Client: The target is the RsiV family protein from Dialister invisus.

Target sequence: IELRVFFNEEMDRAAERYLQALNKESSHRLSGWMDWQAGAVKPYVSVVLLETMTYEGGAHPLNYVKGITLNAAGKVVTLADLKAAMPSLSVEALRDAAARECTARHISTEEAEKITEFPKEFYIGNDGHLYFIFQQYDIAPYSEGWIMADMGLFPF

Starting minibinder: MKVKVSLPDFKKNPENIKLFRKLFELFRESIIAEVEELIEKGNYGEIIQMSDRVVVIDDTVYLELDVLEEVYEKYKQ

Co-folded model of the target and the binder:
Amino acid sequence: IELRVFFNEEMDRAAERYLQALNKESSHRLSGWMDWQAGAVKPYVSVVLLETMTYEGGAHPLNYVKGITLNAAGKVVTLADLKAAMPSLSVEALRDAAARECTARHISTEEAEKITEFPKEFYIGNDGHLYFIFQQYDIAPYSEGWIMADMGLFPF
Amino acid sequence: MKVKVSLPDFKKNPENIKLFRKLFELFRESIIAEVEELIEKGNYGEIIQMSDRVVVIDDTVYLELDVLEEVYEKYKQ
């Protein structure tokens, strides 16, 4: 079903990426880490993958984050579902949340202030808050990794 | 449980490549099983965390995976 498809696709991608890196003649060292977290806040279940990889000679780790959220019926929650449930959800609110996170981390807010669309990835945390995920380099320098925008308590 | 494996001469050894892929399958099945149980039982507030680590030094692959004991026992040979 949707959950198994999600796991299969992400595991296949990760395995092939490792194998591809191994085939490069110039790669002598790499380190990869994949962390899967799943939690439930009634009626939702969110699964988050965080993947980190480093290469010999690389200045910073490479990050990749994916999320999937299921409702009580086991169906994938979409951005449209989020917007229907949370009327305060807007690109302006997203810009504000992203800018707050950048400020807290002492990162320039210039790119966060230019946000015009929602990122693909989100999850509902165990604190009941909705988080949107910006991938590495989306709104901050490569060295800062990925950024979560806390949209506040999700209506249940 | 953590499964730790060393796979030397990885690029030149098809059995080690095959084992690498198999271990990732066990990891996948383990986390799917945990998440499906979370959904079925409705254990709200519970957090499941499972991870892997891959380190490559020259032609040796070092792999460390969180795998469910029952999943691993079905596949150990």
């Amino acid at each position: 079903i949707e959950l198994r498809v999600f796991f299969n696709e992400e595991m296949d991608r990760a395995a092939e990426r490792y194998l591809q890196a191994l085939n490069k003649e110039s790669s002598h060292r790499l380190s990869g880490w994949m962390d899967w977290q799943a939690g439930a806040v009634k009626p939702y279940v969110s699964v988050v993958l965080l993947e980190t990889m480093t290469y010999e000679g690389g200045a910073h780790p490479l990050n990749y984050v994916k999320g999937i959220t299921l409702n009580a019926a086991g169906k994938v929650v979409t951005l449209a579902d989020l917007k229907a449930a949370m009327p305060s959800l807007s690109v302006e609110a997203l810009r504000d949340a992203a800018a707050r996170e950048c400020t807290a981390r002492h990162i320039s807010t210039e790119e966060a202030e230019k946000i015009t669309e929602f990122p693909k990835e989100f999850y509902i945390g165990n604190d009941g808050h909705l988080y949107f995920i910006f991938q590495q380099y989306d709104i901050a320098p490569y060295s800062e990794g990925w950024i979560m925008a806390d949209m506040g308590l999700f209506p249940f | 449980m953590k499964v730790k494996v060393s796979l030397p001469d990885f690029k030149k050894n098809p059995e080690n490549i095959k084992l690498f892929r198999k271990l990732f399958e066990l990891f996948r099945e383990s986390i799917i099983a945990e998440v499906e149980e979370l959904i079925e039982k409705g254990n709200y507030g519970e957090i499941i965390q499972m991870s892997d680590r891959v380190v490559v030094i020259d032609d040796t692959v070092y792999l460390e995976l969180d795998v469910l004991e029952e999943v691993y026992e079905k596949y150990k040979q």

Consultant: All structures and binding outcomes here are predictions, with no measurements behind them.

Client: What does E46K do in the binder's second strand?

Consultant: It scores level with the starting design, which remains the reference. Glu46 only grazes the target's Ala38, Gly39 and Ala40, and lysine does the same, so the charge reversal probably has little to act on.

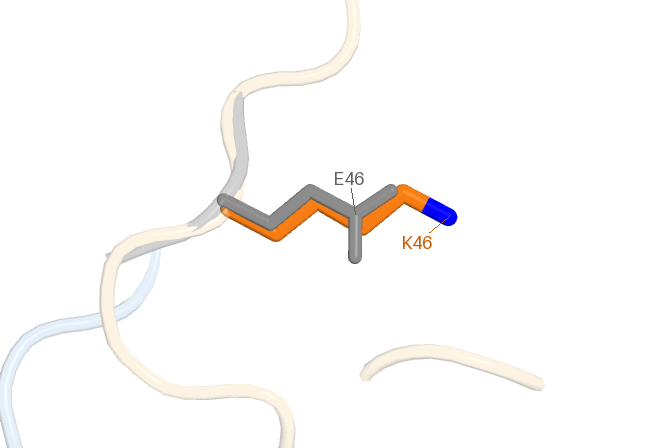
E46K, with the old side chain gray and the new one orange; target residues, blue in close-ups, are too distant to appear here. Dashes in these pictures mark polar contacts in a single prediction; the discussion ignores those that don't recur across predictions.

Client: And D58E, in the loop after that strand?

Consultant: The predicted effect is neutral, so Asp58 stays. Its backbone hydrogen bond with the target's His28 disappears with glutamate, while the binder's Glu46 gains a backbone hydrogen bond to the target's Asn126. The changes may offset each other.

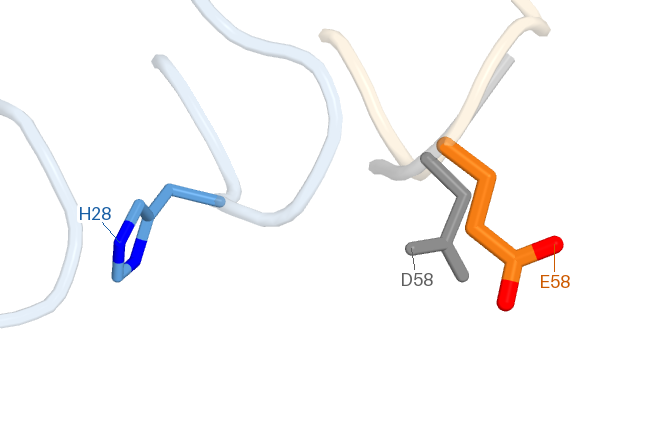
D58E beside the target's His28.

Client: What about Q49P, within the second strand?

Consultant: It is expected to hurt. Gln49 rests against the target's Gln37, whereas proline only brushes Trp36, and the binder's Leu38 loses contact with the target's Gly39. Proline restricts the backbone and lacks an amide hydrogen, which probably suits this paired strand poorly. Gln49 is retained.

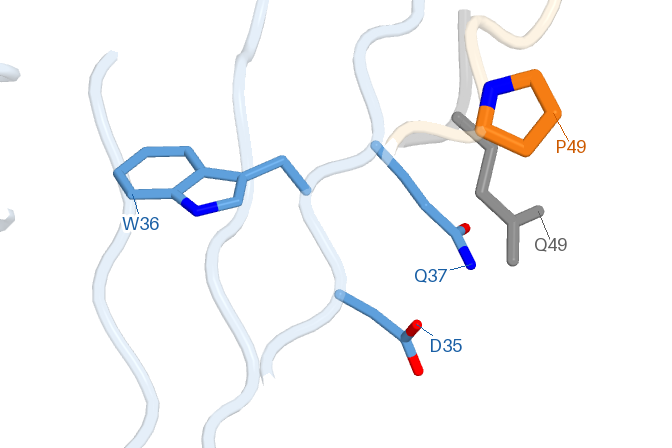
Q49P with the target's Asp35, Trp36 and Gln37.

Client: How does M50F fare, next door?

Consultant: It scores about the same as the reference and is not kept. Either residue makes a backbone hydrogen bond with the target's Trp36. The binder's Phe24 gains packing against the target's Met34, and its Ser51 a hydrogen bond to the target's Asp35, without evident benefit.

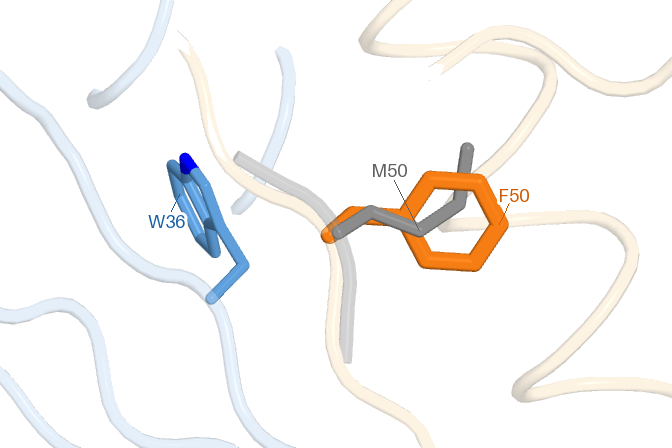
M50F beside the target's Trp36.

Client: What happens with Y44Q, in the binder loop leading into that strand?

Consultant: This design is predicted to bind more tightly and becomes the reference. The tyrosine lies against the target's Ala40, Val41 and Lys42. Glutamine keeps the Val41 contact and adds a hydrogen bond to the backbone of Lys42. A flexible amide that satisfies a backbone group may suit this spot better than an aromatic ring.

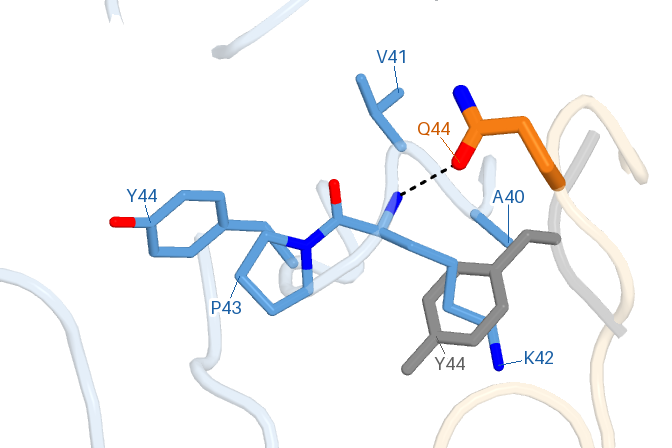
Y44Q with the target's Ala40, Val41, Lys42, Pro43 and Tyr44.

Client: With Gln44 in place, what does M50G do?

Consultant: The predicted effect is positive, and Gly50 joins Gln44 in the reference. The backbone bond with the target's Trp36 persists. The binder's Glu34 and Ile48 now settle against that tryptophan, and its Gln49 hydrogen-bonds to the target's Gln37. In exchange, binder residues Val35 and Val61 lose touch with the target's Phe7 and Leu22, respectively. Glycine is usually unfavorable in a strand, but here removing the side chain may let neighbors close around Trp36.

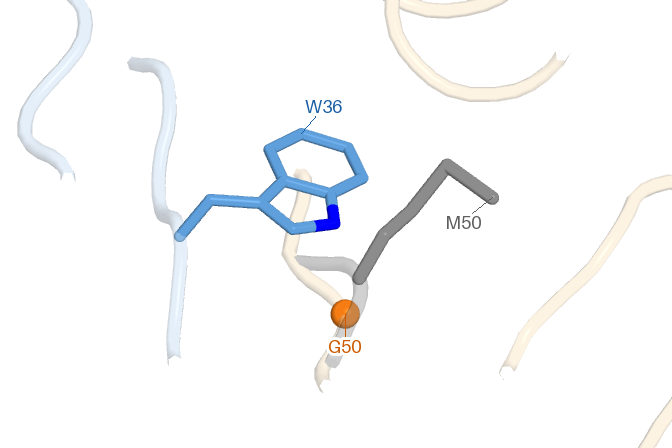
M50G beside the target's Trp36.

Client: And I48Q, on the same strand?

Consultant: It scores far below the reference and is dropped. Ile48 packs against the target's Trp36 and Ala38. Glutamine keeps the Trp36 contact and the backbone bond with Ala38, but no longer packs against the alanine. The binder's Gly42 and Gln44 also lose their hydrogen bonds to the target's Lys42, and its Lys11 stops leaning on the target's Leu22. A polar amide seems a poor substitute for a branched hydrocarbon on this nonpolar patch.

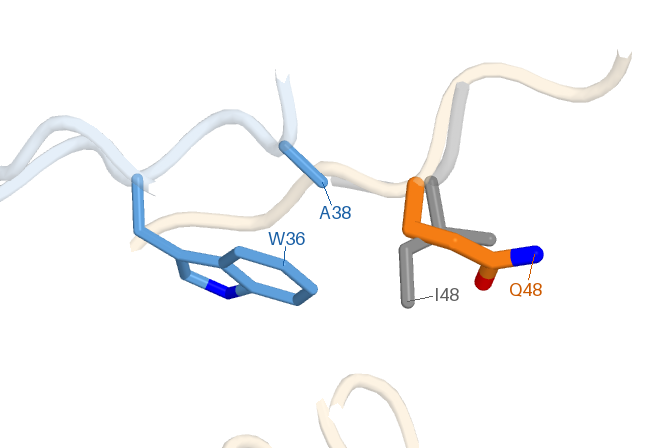
I48Q with the target's Trp36 and Ala38.

Client: What about R28N, in the binder's first helix?

Consultant: It is predicted to bind far more weakly, so Arg28 stays. Arginine stretches along the target's Phe7, Asn8 and Met11, hydrogen-bonds to Asn8 and forms a salt bridge with Asp12. Asparagine is short and neutral, and probably cannot supply that mix of reach and charge. The mutant cannot be placed reliably on the target, so its own contacts are unknown.

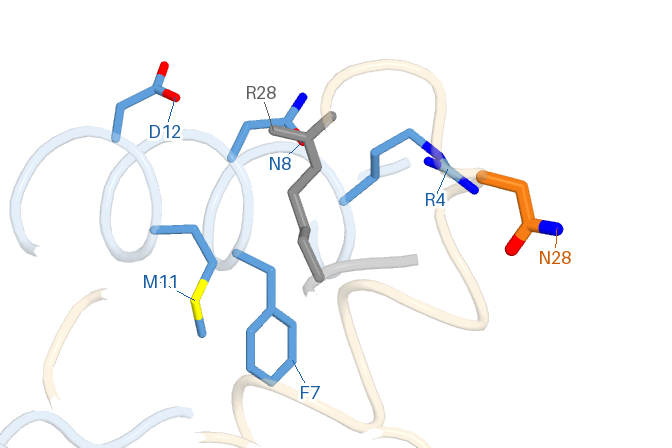
R28N laid onto the earlier design's pose, with the target's Arg4, Phe7, Asn8, Met11 and Asp12.

Client: Back at position 50, how does G50V compare?

Consultant: The predicted effect is strongly negative, and glycine is retained. The backbone bond with the target's Trp36 survives, but the rearrangement seen with glycine reverses. The binder's Glu34 and Ile48 leave Trp36 and its Gln49 loses the hydrogen bond to the target's Gln37, while its Val35 and Val61 recover their earlier contacts. Valine normally favors strands, so room around Trp36 may matter more than strand preference.

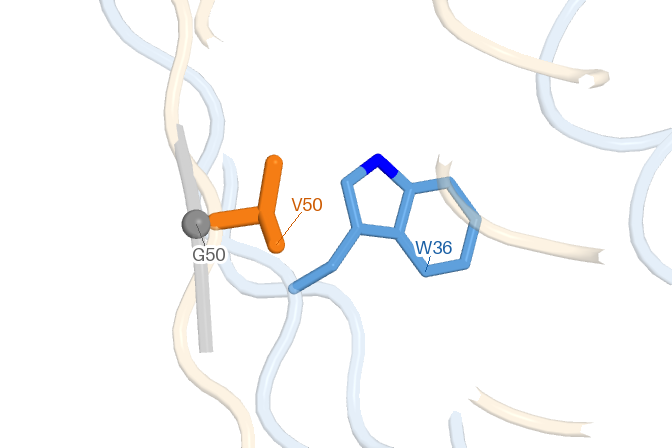
G50V beside the target's Trp36.

Client: What does V56F do, farther along the strand?

Consultant: Predicted binding is essentially unchanged, and so the reference keeps Val56. Both residues touch the target's Leu22 and share a backbone bond with Leu30, though the ring packs against His28 in place of Leu30. Elsewhere, the binder's Arg21 and Ile31 pick up contacts with the target's Leu19 and Met11, respectively. Extra bulk seems tolerated here without being rewarded.

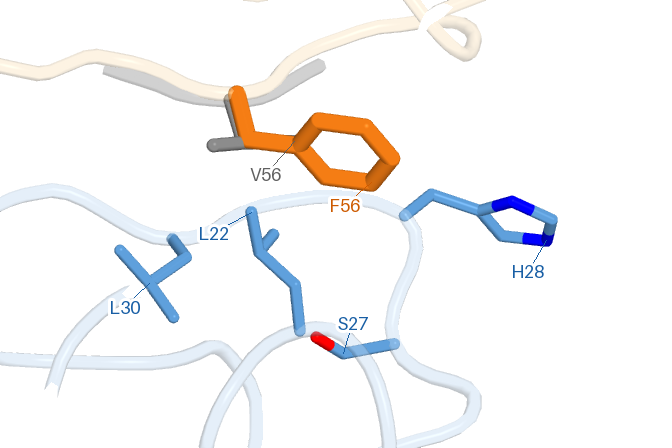
V56F with the target's Leu22, Ser27, His28 and Leu30.

Client: And R21K, in the first helix?

Consultant: It scores on a par with the reference and is not adopted. Arg21 forms a salt bridge with the target's Glu16, while lysine merely skims Leu19. Losing that bridge has no clear cost, which suggests that it contributes little, as is common for ion pairs exposed to water.

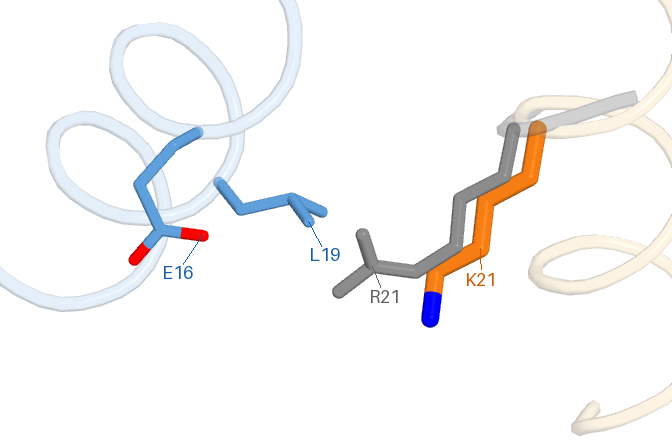
R21K with the target's Glu16 and Leu19.

Client: What is the outcome for G50F?

Consultant: It is expected to hurt, so Gly50 remains. The backbone bond with the target's Trp36 holds, but the binder's Glu34 and Ile48 again lose that tryptophan. Gains by the binder's Phe24 against the target's Met34, and by its Val61 against the target's Leu22, do not compensate. This fits phenylalanine matching methionine earlier, since either may obstruct the packing that glycine allows. The contacts do not explain why the smaller valine costs more.

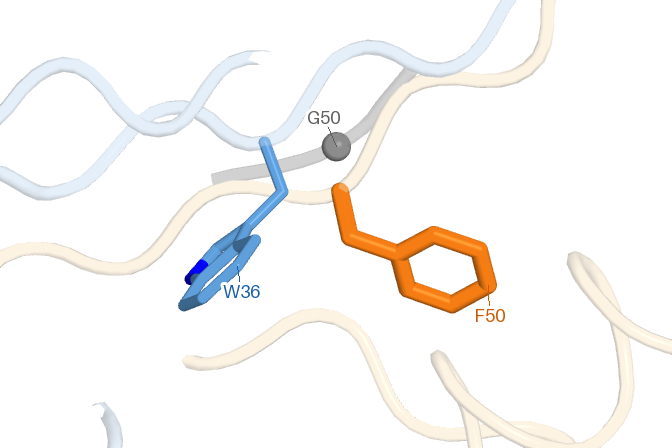
G50F beside the target's Trp36.

Client: How about L38K, late in the first helix?

Consultant: That design scores far below the reference and is set aside. Leu38 covers the target's Ala38, Gly39, Ala40 and Val45, whereas lysine finds no lasting contact. The binder also loses the backbone bond from its Glu46 to the target's Ala40 and the hydrogen bond from its Gln49 to the target's Gln37, although its Val61 regains the target's Leu22. These small nonpolar residues offer no partner for a charge, which probably accounts for the penalty.

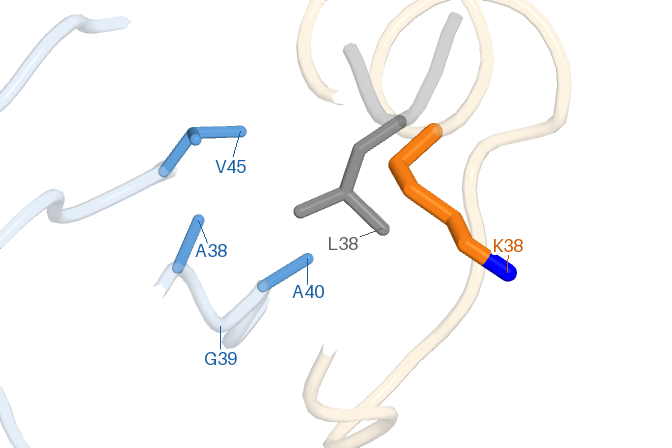
L38K with the target's Ala38, Gly39, Ala40 and Val45.

Client: What does D52L do in the middle of the second strand?

Consultant: It is expected to help, and Leu52 enters the reference alongside Gln44 and Gly50. Asp52 pairs backbone to backbone with the target's Met34, packs against it and also hydrogen-bonds to its backbone through the side chain. Leucine keeps only the backbone pairing. The binder's Arg21 and Phe24 gain contacts with the target's Leu19 and Ala14, respectively, while its Lys11 stops packing against the target's Leu22. The contacts alone do not explain the gain. Leucine may favor the strand shape, or avoid the cost of partly burying a charge.

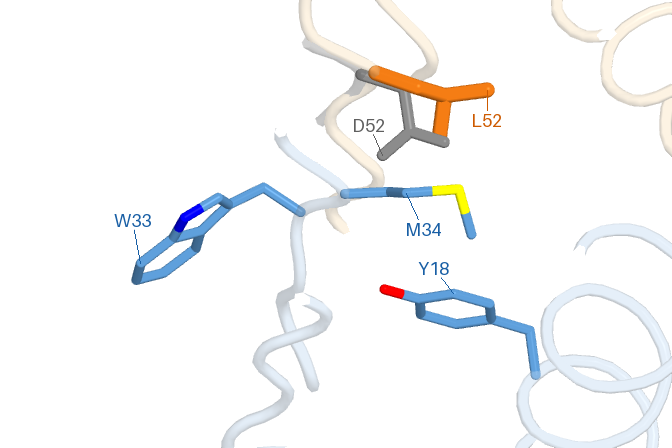
D52L with the target's Tyr18, Trp33 and Met34.

Client: And F24A, in the first helix?

Consultant: Weaker binding is predicted, so Phe24 stays. Its ring lies across Ala14, Ala15 and Tyr18 on the target's helix. Alanine makes only a glancing contact with the target's Met11, and the binder's Arg21 slips off the target's Leu19. Removing the ring probably leaves a hydrophobic space unfilled.

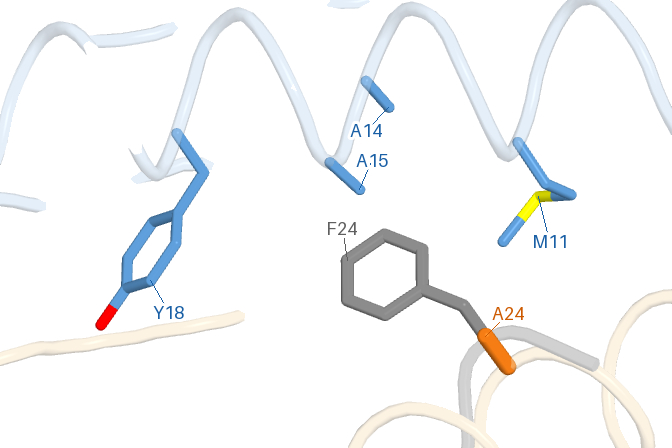
F24A with the target's Met11, Ala14, Ala15 and Tyr18.

Client: What about R53K, in the second strand?

Consultant: The predicted effect is negligible, and the reference keeps Arg53. Both side chains rest against the target's Trp33, and either long, positively charged residue seems to suit that aromatic surface.

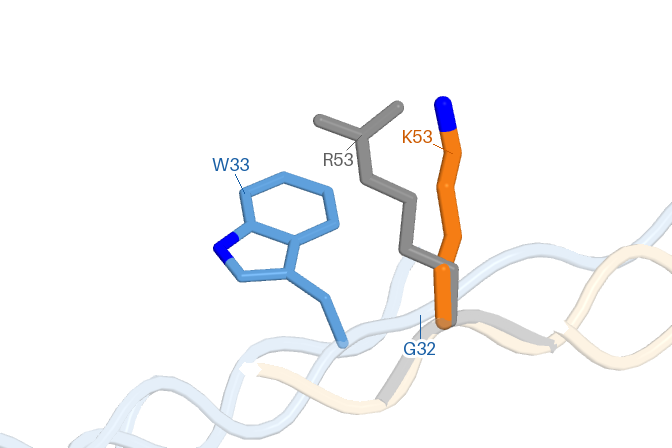
R53K with the target's Gly32 and Trp33.

Client: Which design comes out best overall?

Consultant: It is Y44Q/M50G/D52L, which is predicted to bind far more tightly than the starting design, with a confidently modelled interface.

Final sequence: MKVKVSLPDFKKNPENIKLFRKLFELFRESIIAEVEELIEKGNQGEIIQGSLRVVVIDDTVYLELDVLEEVYEKYKQ

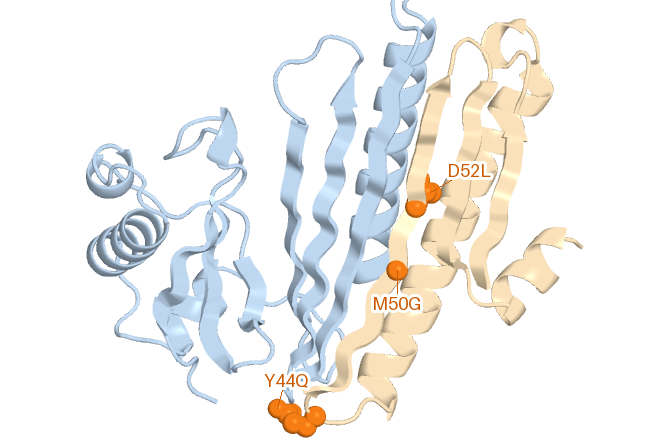
The whole final complex, with the target pale blue, the binder pale orange and the side chains changed by Y44Q/M50G/D52L as orange spheres.

Client: What does this target want from a binder?

Consultant: The predictions favor a strand that pairs with the target's backbone from His28 to Ala40, together with a helix that covers the neighboring nonpolar surface. On that binder helix, they favor a large hydrophobic residue such as Phe24, the reach and charge of Arg28, and a nonpolar Leu38. On the binder strand, they favor hydrophobic Ile48 against the target's Trp36 and Ala38, glycine at 50, apparently to leave room around that tryptophan, and leucine over aspartate at 52. In the preceding binder loop, they prefer Gln44, which can hydrogen-bond to the backbone of the target's Lys42.

Binder positions 21, 46, 53, 56 and 58 tolerate the mutations tried, without gain. The predictions argue against proline at 49, a charge at 38, a polar residue at 48, shortening the side chain at 24 or 28, and methionine, phenylalanine or valine at 50.